Client: Here is the target, RNA polymerase subunit sigma-24 from Erwinia typographi: MPPLSDRQIREMLPHLQRFALWLTRNPHSAEDLVQSCLAKALGRWGGYRGEESLRAWLFAILYRQFIDGERRRKRYQRILGFFSGEEPVSESAETLAIADDTLRQFARLPADARALLLMVSVEGMSYQEAATALDIPIGTVMSRLSRARKQLHHHLEGQPSVALRRLK

And here is the starting nanobody: QVKLEESGGGLVQAGGSLRLSCAASGSIDSISRMGWFRQAPGKEREFVADIGTEDDDTYYADSVKGRFTIYRDNYKNTVYLQMNSLKPEDTAVYYCNAYDEDDYENYWGQGTQVTVSS

This is the structural model for those sequences.
């Protein structure tokens, strides 16, 4: 297997940066996640067989690194007792400020929903590629995308869906 | 952490009905979806239906739409799958699934056999 080239990295980097930003909603955390992804990918490069696109392969690694980091962070927050998870959700506004209200609505979705919407609806990955990347059945991809799109529709129509549900 | 207890499987003639149930217990506060998968002999496990635990949003596989209905008990973390107009092709082990969105973990039941005779 030839080594992962500088050209391949340059071509993939914008895609990885966007995916990381959508997952973390924080530019600094996104940069750290991309670096962690690339480091892990270099260590696993001998195992890449080209059965999926390089982008799909890298997205799987990035998502796994994100999930591992989230599990570690939540475990530490429970130990510390006082650091609830209110940050970094509110501080991922820099790239979101470039986008219109639609990107802000995406940021309100759960992380797995954001991942699937990016993979399938923005990056054009197949349902099977997304299923492989997240290590879930393809029917789960379809179910979660359907739910994510319904949630986005509610946000775009200006309904305060969380507040309305709490009032009922 | 999360325990899923399934029931309601059995043998039924084609055209008949069964209701499966799955009760979730343990650390269930962050379970966001519950649902059903099935696996026939020699085949891969396939999605059947799921439901959101807060919004009751449902989704069905095309092969069961119109015949199966998933719903929840308002007071319990119990999910039901009403299976009507059963066909021999519905014969499988049915597995309850619960997804914890805080831990990104899937939990599975032990499975219950559904056999539809012609």
């Amino acid at each position: 297997m030839p080594p992962l080239s500088d050209r391949q990295i340059r071509e993939m980097l914008p895609h990885l940066q966007r995916f990381a930003l959508w997952l973390t909603r924080n530019p600094h955390s996104a940069e750290d996640l991309v670096q962690s992804c690339l480091a892990k990918a270099l260590g696993r490069w001998g195992g890449y067989r080209g059965e999926e696109s390089l982008r799909a392969w890298l997205f799987a690694i990035l998502y796994r690194q994100f999930i591992d980091g989230e599990r570690r962070r939540k475990r530490y927050q429970r130990i510390l007792g006082f650091f609830s998870g209110e940050e970094p959700v509110s501080e991922s506004a820099e790239t979101l400020a470039i986008a219109d209200d639609t990107l802000r609505q995406f940021a309100r979705l759960p992380a797995d929903a954001r991942a699937l919407l990016l993979m399938v609806s923005v990056e054009g990955m197949s349902y099977q590629e997304a299923a492989t990347a997240l290590d879930i059945p393809i029917g789960t991809v379809m179910s979660r995308l359907s739910r994510a799109r319904k949630q986005l529709h509610h946000h775009l129509e200006g309904q305060p869906s969380v507040a309305l549900r709490r009032l009922k | 952490q999360v325990k899923l207890e399934e029931s309601g499987g059995g043998l039924v003639q084609a055209g008949g009905s069964l209701r499966l149930s799955c009760a979730a217990s343990g650390s269930i506060d962050s379970i966001s979806r519950m649902g059903w998968f099935r696996q026939a002999p020699g085949k891969e496990r396939e999605f059947v239906a799921d439901i959101g635990t807060e919004d009751d949003d449902t989704y069905y596989a095309d092969s069961v739409k119109g015949r199966f209905t998933i719903y929840r008990d308002n007071y319990k973390n119990t999910v039901y799958l009403q299976m009507n107009s059963l066909k021999p092709e519905d014969t499988a082990v049915y597995y309850c699934n619960a997804y914890d969105e805080d831990d990104y973990e899937n939990y599975w039941g032990q499975g219950t056999q559904v056999t539809v005779s012609s």

Where do they meet?

Consultant: On a largely helical, positively charged surface, including target R71, K74, R144, R147 and K150. Binder CDR2 lies along target M142 to K150, CDR3 reaches I67 to K74, and framework F37 and F47 rest on target P137 and G139. Numbering is sequential along each chain, with no antibody scheme. All structures and binding effects here are computed, not measured.

Client: In CDR3, E101 only grazes target K74 and P110. What does E101S do?

Consultant: It brings a large predicted loss, leaving no reliable pose. Such faint contacts don't explain that.

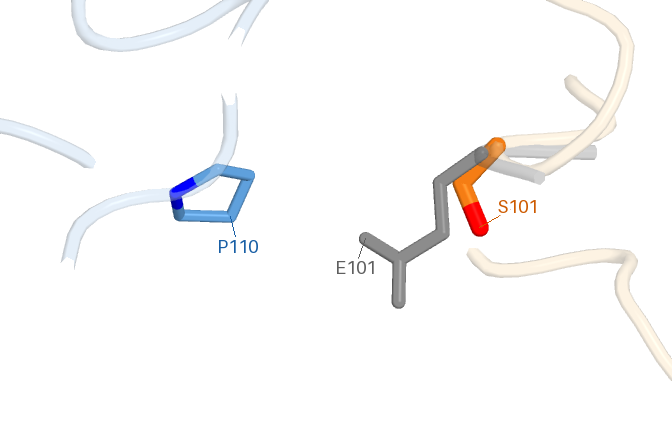
E101S near target P110, with the old side chain gray, the new one orange and the target blue. Each close-up shows one of several predicted models, with close polar atoms joined by dashes; a bond that most other predictions lack is treated as absent in the text.

Client: G52 in CDR2 has no steady contact. How about G52D?

Consultant: The modelled interface improves. The aspartate lies against target R147 and forms a salt bridge, probably putting an unused position to work. This becomes the best design so far.

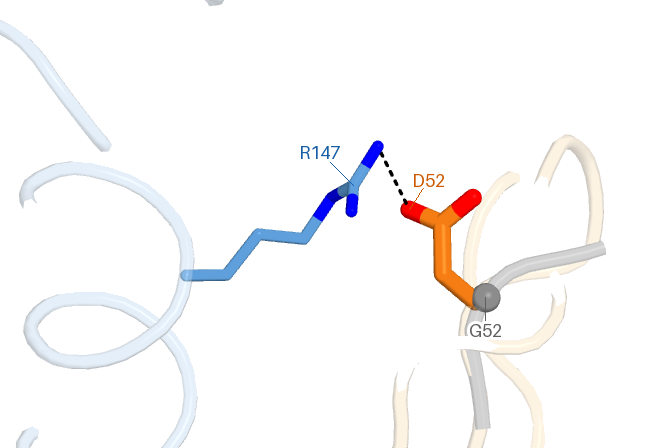
G52D beside target R147.

Client: What about D52S+Y104L? D52 pairs with target R147, while Y104 in CDR3 packs against target I67, E70 and A111 and hydrogen-bonds to R71 through backbone.

Consultant: This candidate is predicted to diminish binding sharply, and its placement is uncertain. Losing either the charge or the ring could be responsible.

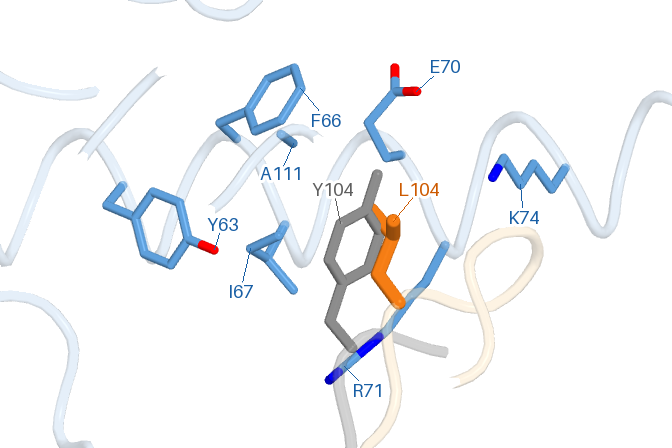
Y104L among target residues including I67, E70, R71 and A111.

Client: D50 in CDR2 hydrogen-bonds to target S143, and Y99 in CDR3 rests on target D112 and R144. And D50F+Y99N?

Consultant: A large predicted loss, without a dependable pose. Phenylalanine cannot make that hydrogen bond and asparagine offers less packing surface, but the effects can't be separated.

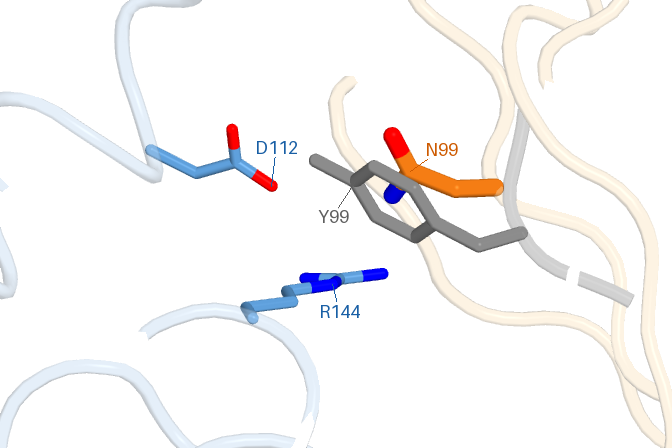
Y99N near target D112 and R144.

Client: Suppose D50Y+D55E, changing the partner of target S143 and the CDR2 aspartate that bridges to target R147?

Consultant: The modelled interface deteriorates badly, and no convincing pose remains. Both side chains grow, so crowding is plausible even though position 55 keeps its charge.

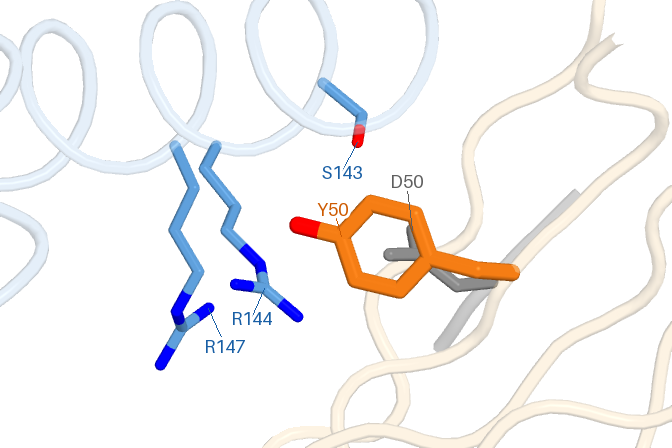
D50Y near target S143, R144 and R147.

Client: T58 in CDR2 just brushes target K150. What happens with T58M?

Consultant: Predicted binding is essentially unchanged. Methionine also only brushes K150, suggesting a peripheral position. Threonine stays.

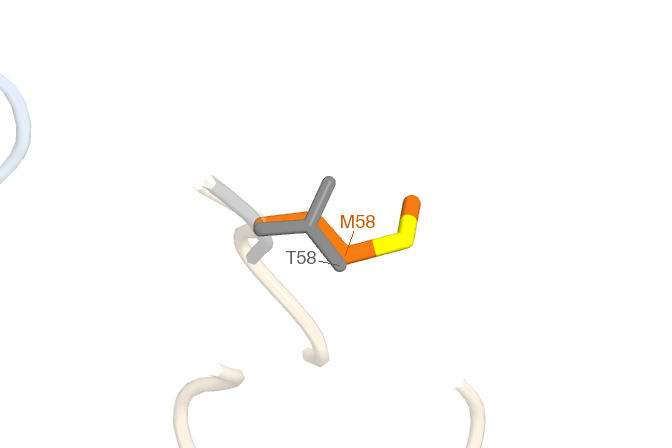
T58M, with no target residue close enough to draw.

Client: And D52Q alone, at the salt bridge to target R147?

Consultant: The predicted loss is large, with no trustworthy pose. Glutamine is neutral and longer, so charge or fit may matter. Since the original glycine did hold a pose, the missing charge is probably not the whole explanation.

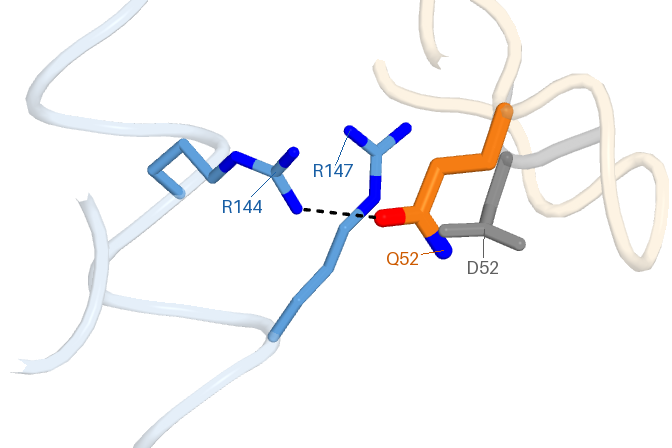
D52Q near target R144 and R147.

Client: How does D55S+Y99F fare? D55 pairs with target R147, and Y99 lies on target D112 and R144.

Consultant: It is predicted to diminish binding greatly, and the binder finds no settled position. The ring survives, but a charge and a hydroxyl go, and either might count.

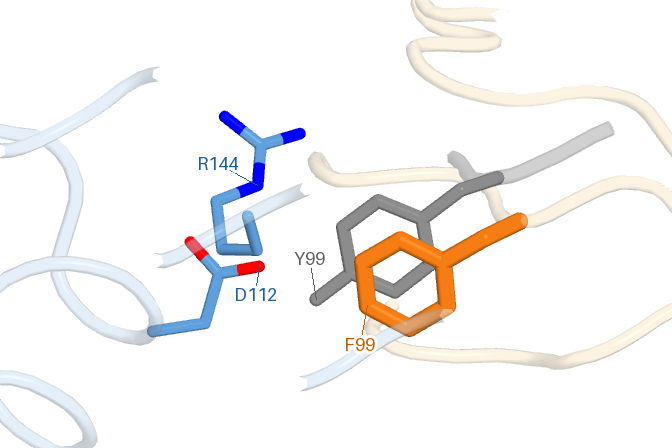
Y99F beside target D112 and R144.

Client: What of Y104I, where the tyrosine meets target I67, E70, R71 and A111?

Consultant: The modelled interface deteriorates severely, with no credible pose. This mutation stands alone, so being hydrophobic seems insufficient here. Branched isoleucine probably cannot cover the patch as a flat ring does.

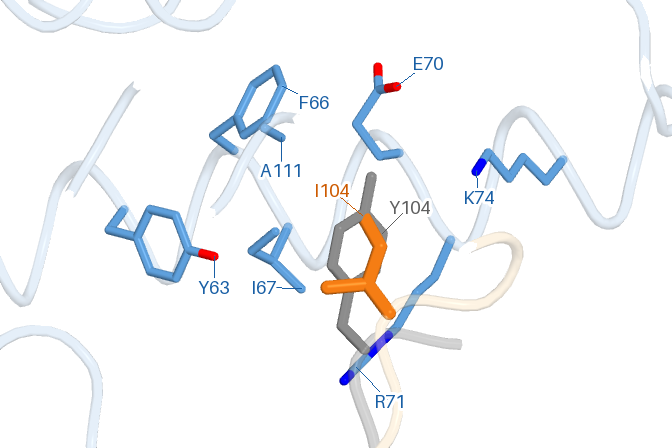
Y104I among target residues including I67, E70, R71 and A111.

Client: Consider D50Q+D55S, at the contacts with target S143 and R147 respectively.

Consultant: That gives a large predicted loss and an unresolved pose. Removing two negative charges beside a basic helix is a likely cause, though neither mutation is isolated.

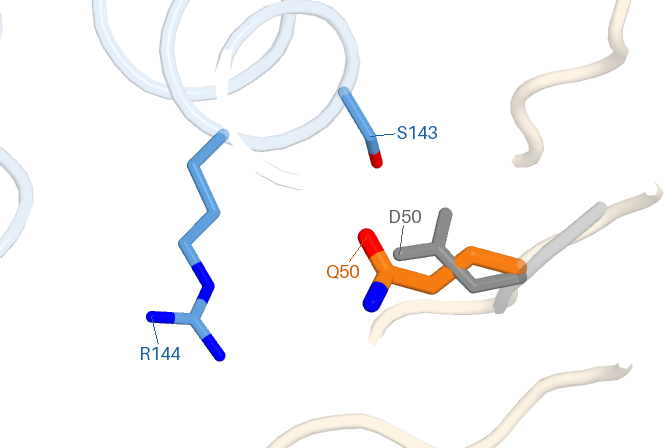
D50Q near target S143 and R144, with the variant laid onto the earlier pose.

Client: R33 in CDR1 forms a salt bridge with target D112 and packs against R144, close to the positive charges of R144 and R147. N106 in CDR3 skims target I136 and R144. What about R33I+N106D?

Consultant: The pair is predicted to boost binding and becomes the best design so far. I33 keeps the packing on target R144, and D106 adds a salt bridge to it. Target R147 gains a salt bridge with binder D50 and a backbone hydrogen bond with D57, while losing its bridge to D55. Less repulsion and a new charge pair plausibly outweigh the lost bridges, but the credit is shared.

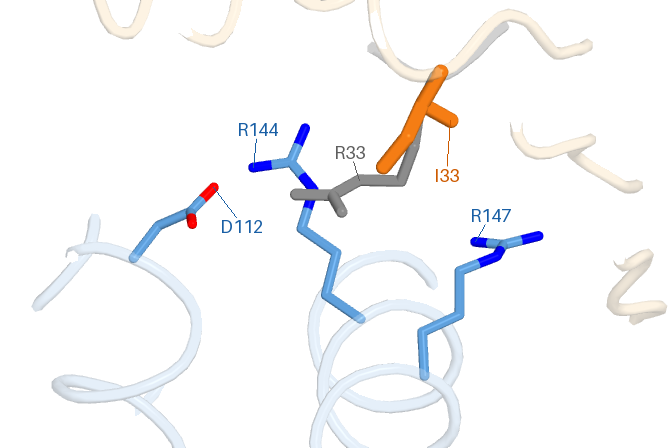
R33I near target D112, R144 and R147.

Client: And E54S+D56G+D103L? The two CDR2 residues have no steady contacts, while D103 in CDR3 has a salt bridge to target R78 and a backbone hydrogen bond to R71.

Consultant: A predicted gain, so all three carry forward. S54 and G56 still make no steady contact, and L103 keeps the backbone bond but gives up the bridge. Binder Y104 adds packing on target D112, and E105 pairs with target R75. CDR3 may settle better, though no single mutation can be credited.

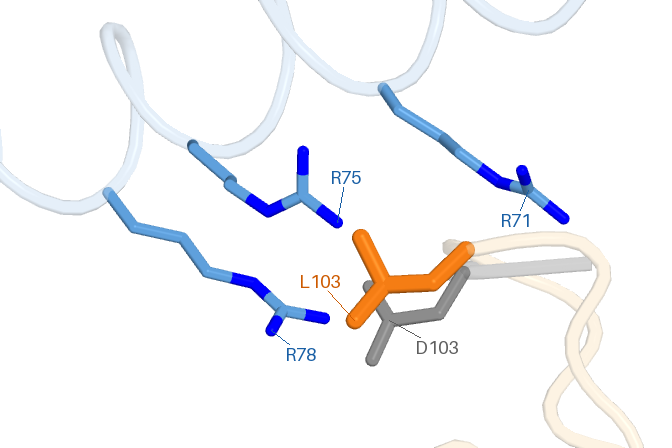
D103L near target R71, R75 and R78.

Client: Y59 in CDR2 covers target M142, S143 and S146, and L103 has that backbone bond to R71. How about Y59H+L103G?

Consultant: The modelled interface deteriorates greatly, leaving the pose in doubt. Histidine may cover the helix less well, or glycine may loosen the loop.

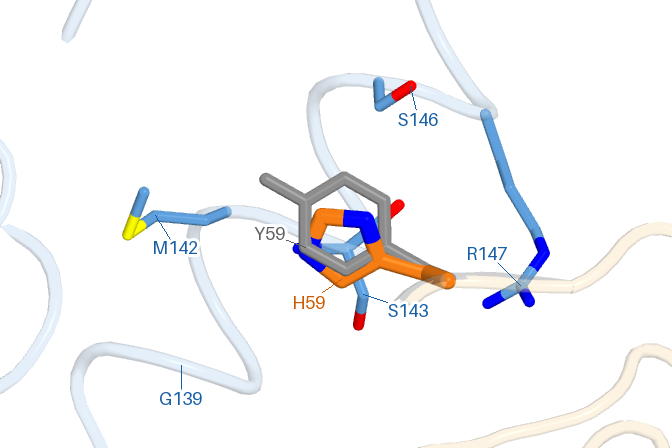
Y59H near target M142, S143 and S146, with the variant laid onto the earlier pose.

Client: What if those two change along with Y104, as Y59D+L103E+Y104Q? Y104 now packs on target I67, A111 and D112 and hydrogen-bonds to R71 and K74.

Consultant: A large predicted loss follows, with no reliable placement. Two aromatic rings disappear together, and added negative charge apparently cannot compensate.

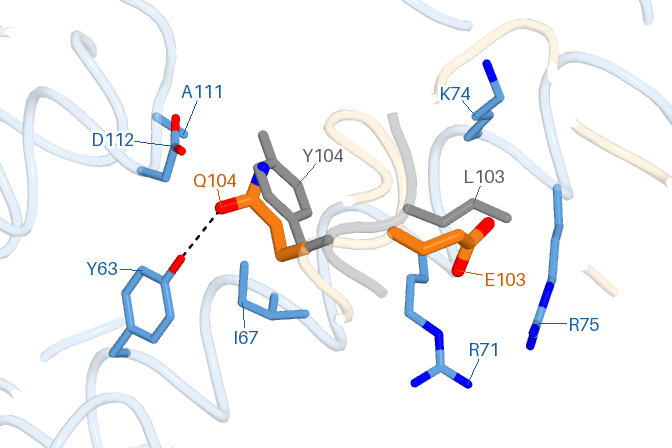
Y104Q and L103E near target residues including I67, R71, K74 and R75.

Client: In CDR2, D50 bonds to target S143 and R147, I51 grazes R147, and D52 lies against it. What does D50A+I51D+D52T do?

Consultant: It is predicted to diminish binding steeply, and the binder shifts to a different pose. A50 and T52 merely graze target I79, and D51 has no steady partner. The acids probably need their particular positions, and replacing I51 might also disturb the fold.

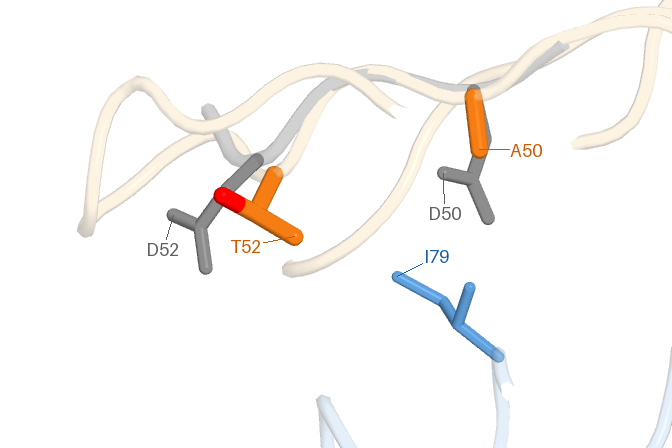
D50A and D52T near target I79, with the old binder laid onto the new pose.

Client: What does E101S do in the present design, where E101 only grazes target K74?

Consultant: The modelled interface holds about steady, and the mutation is not kept. Serine grazes K74 too. The contrast with its earlier result suggests that tolerance depends on the rest of the binder.

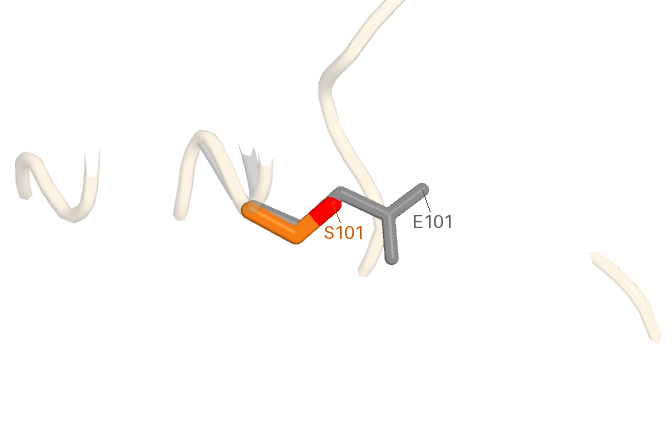
E101S, with no target residue near enough to show.

Client: And Y59F+Y104F? Y59 covers target M142, S143 and S146, while Y104 packs on I67, A111 and D112 and bonds to R71 and K74.

Consultant: There is no clear predicted gain or loss, so the tyrosines stay. Both rings keep their packing. F104 retains the backbone bond to target R71 and adds contact with E70, but loses the hydrogen bond to K74, which binder D102 now packs against. The rings seem to matter more than their hydroxyls.

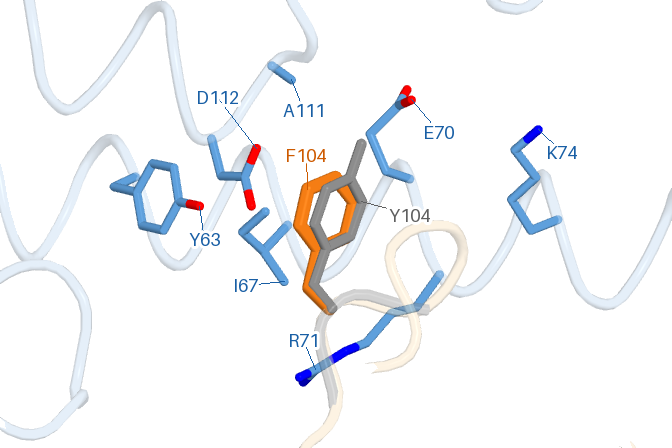
Y104F among target residues including I67, E70, K74 and A111.

Client: D106 forms a salt bridge with target R144. What about D106V?

Consultant: The predicted loss is large, and no dependable pose emerges. Valine cannot pair with arginine, and since the original asparagine held a pose, its branched, nonpolar shape may also fit poorly.

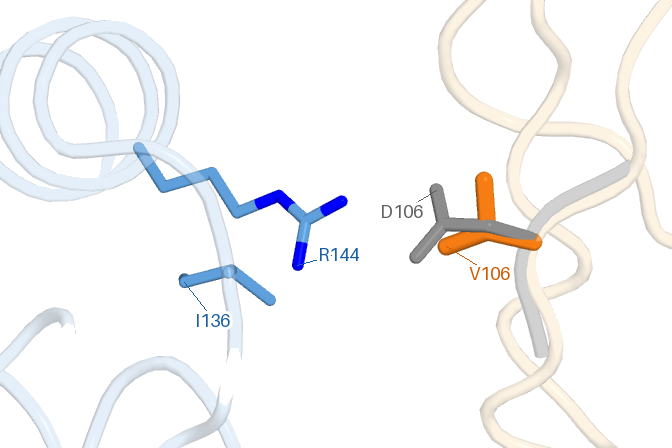
D106V near target I136 and R144, with the variant laid onto the earlier pose.

Client: Which design is best overall?

Consultant: The one with R33I+G52D+E54S+D56G+D103L+N106D, a large predicted gain over the start, with a confidently modelled interface: QVKLEESGGGLVQAGGSLRLSCAASGSIDSISIMGWFRQAPGKEREFVADIDTSDGDTYYADSVKGRFTIYRDNYKNTVYLQMNSLKPEDTAVYYCNAYDEDLYEDYWGQGTQVTVSS

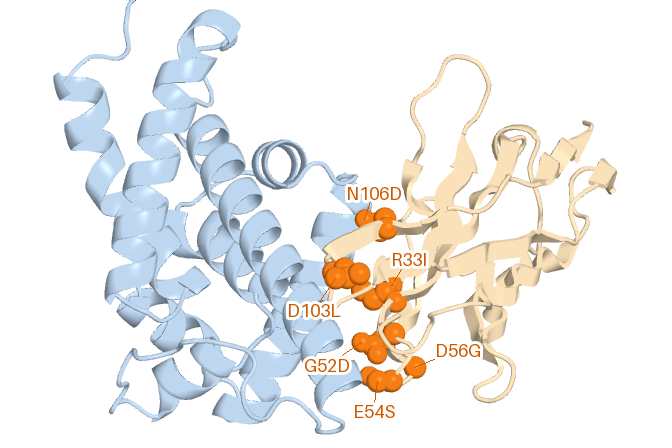
The final complex, with the target pale blue, the binder pale orange and the changed side chains as orange spheres.

Client: So what does this target want from a binder?

Consultant: The predictions favor well-placed acids facing its basic residues: binder D50, D52 and D57 around target R147, D57 also reaching K150, D106 at R144, D102 at R78 and E105 at R75. They also favor aromatic packing, with position 104 over target I67 and A111, 59 along M142 to S146, Y99 on D112 and R144, and framework F37 and F47 on P137 and G139. Phenylalanine appears to serve at 59 and 104.

They argue against nonaromatic replacements at 104, glutamine at 52, valine at 106 and, less directly, bulk at 50 or a positive charge at 33. Negative charge alone is not the goal, since one predicted gain comes with three acids removed.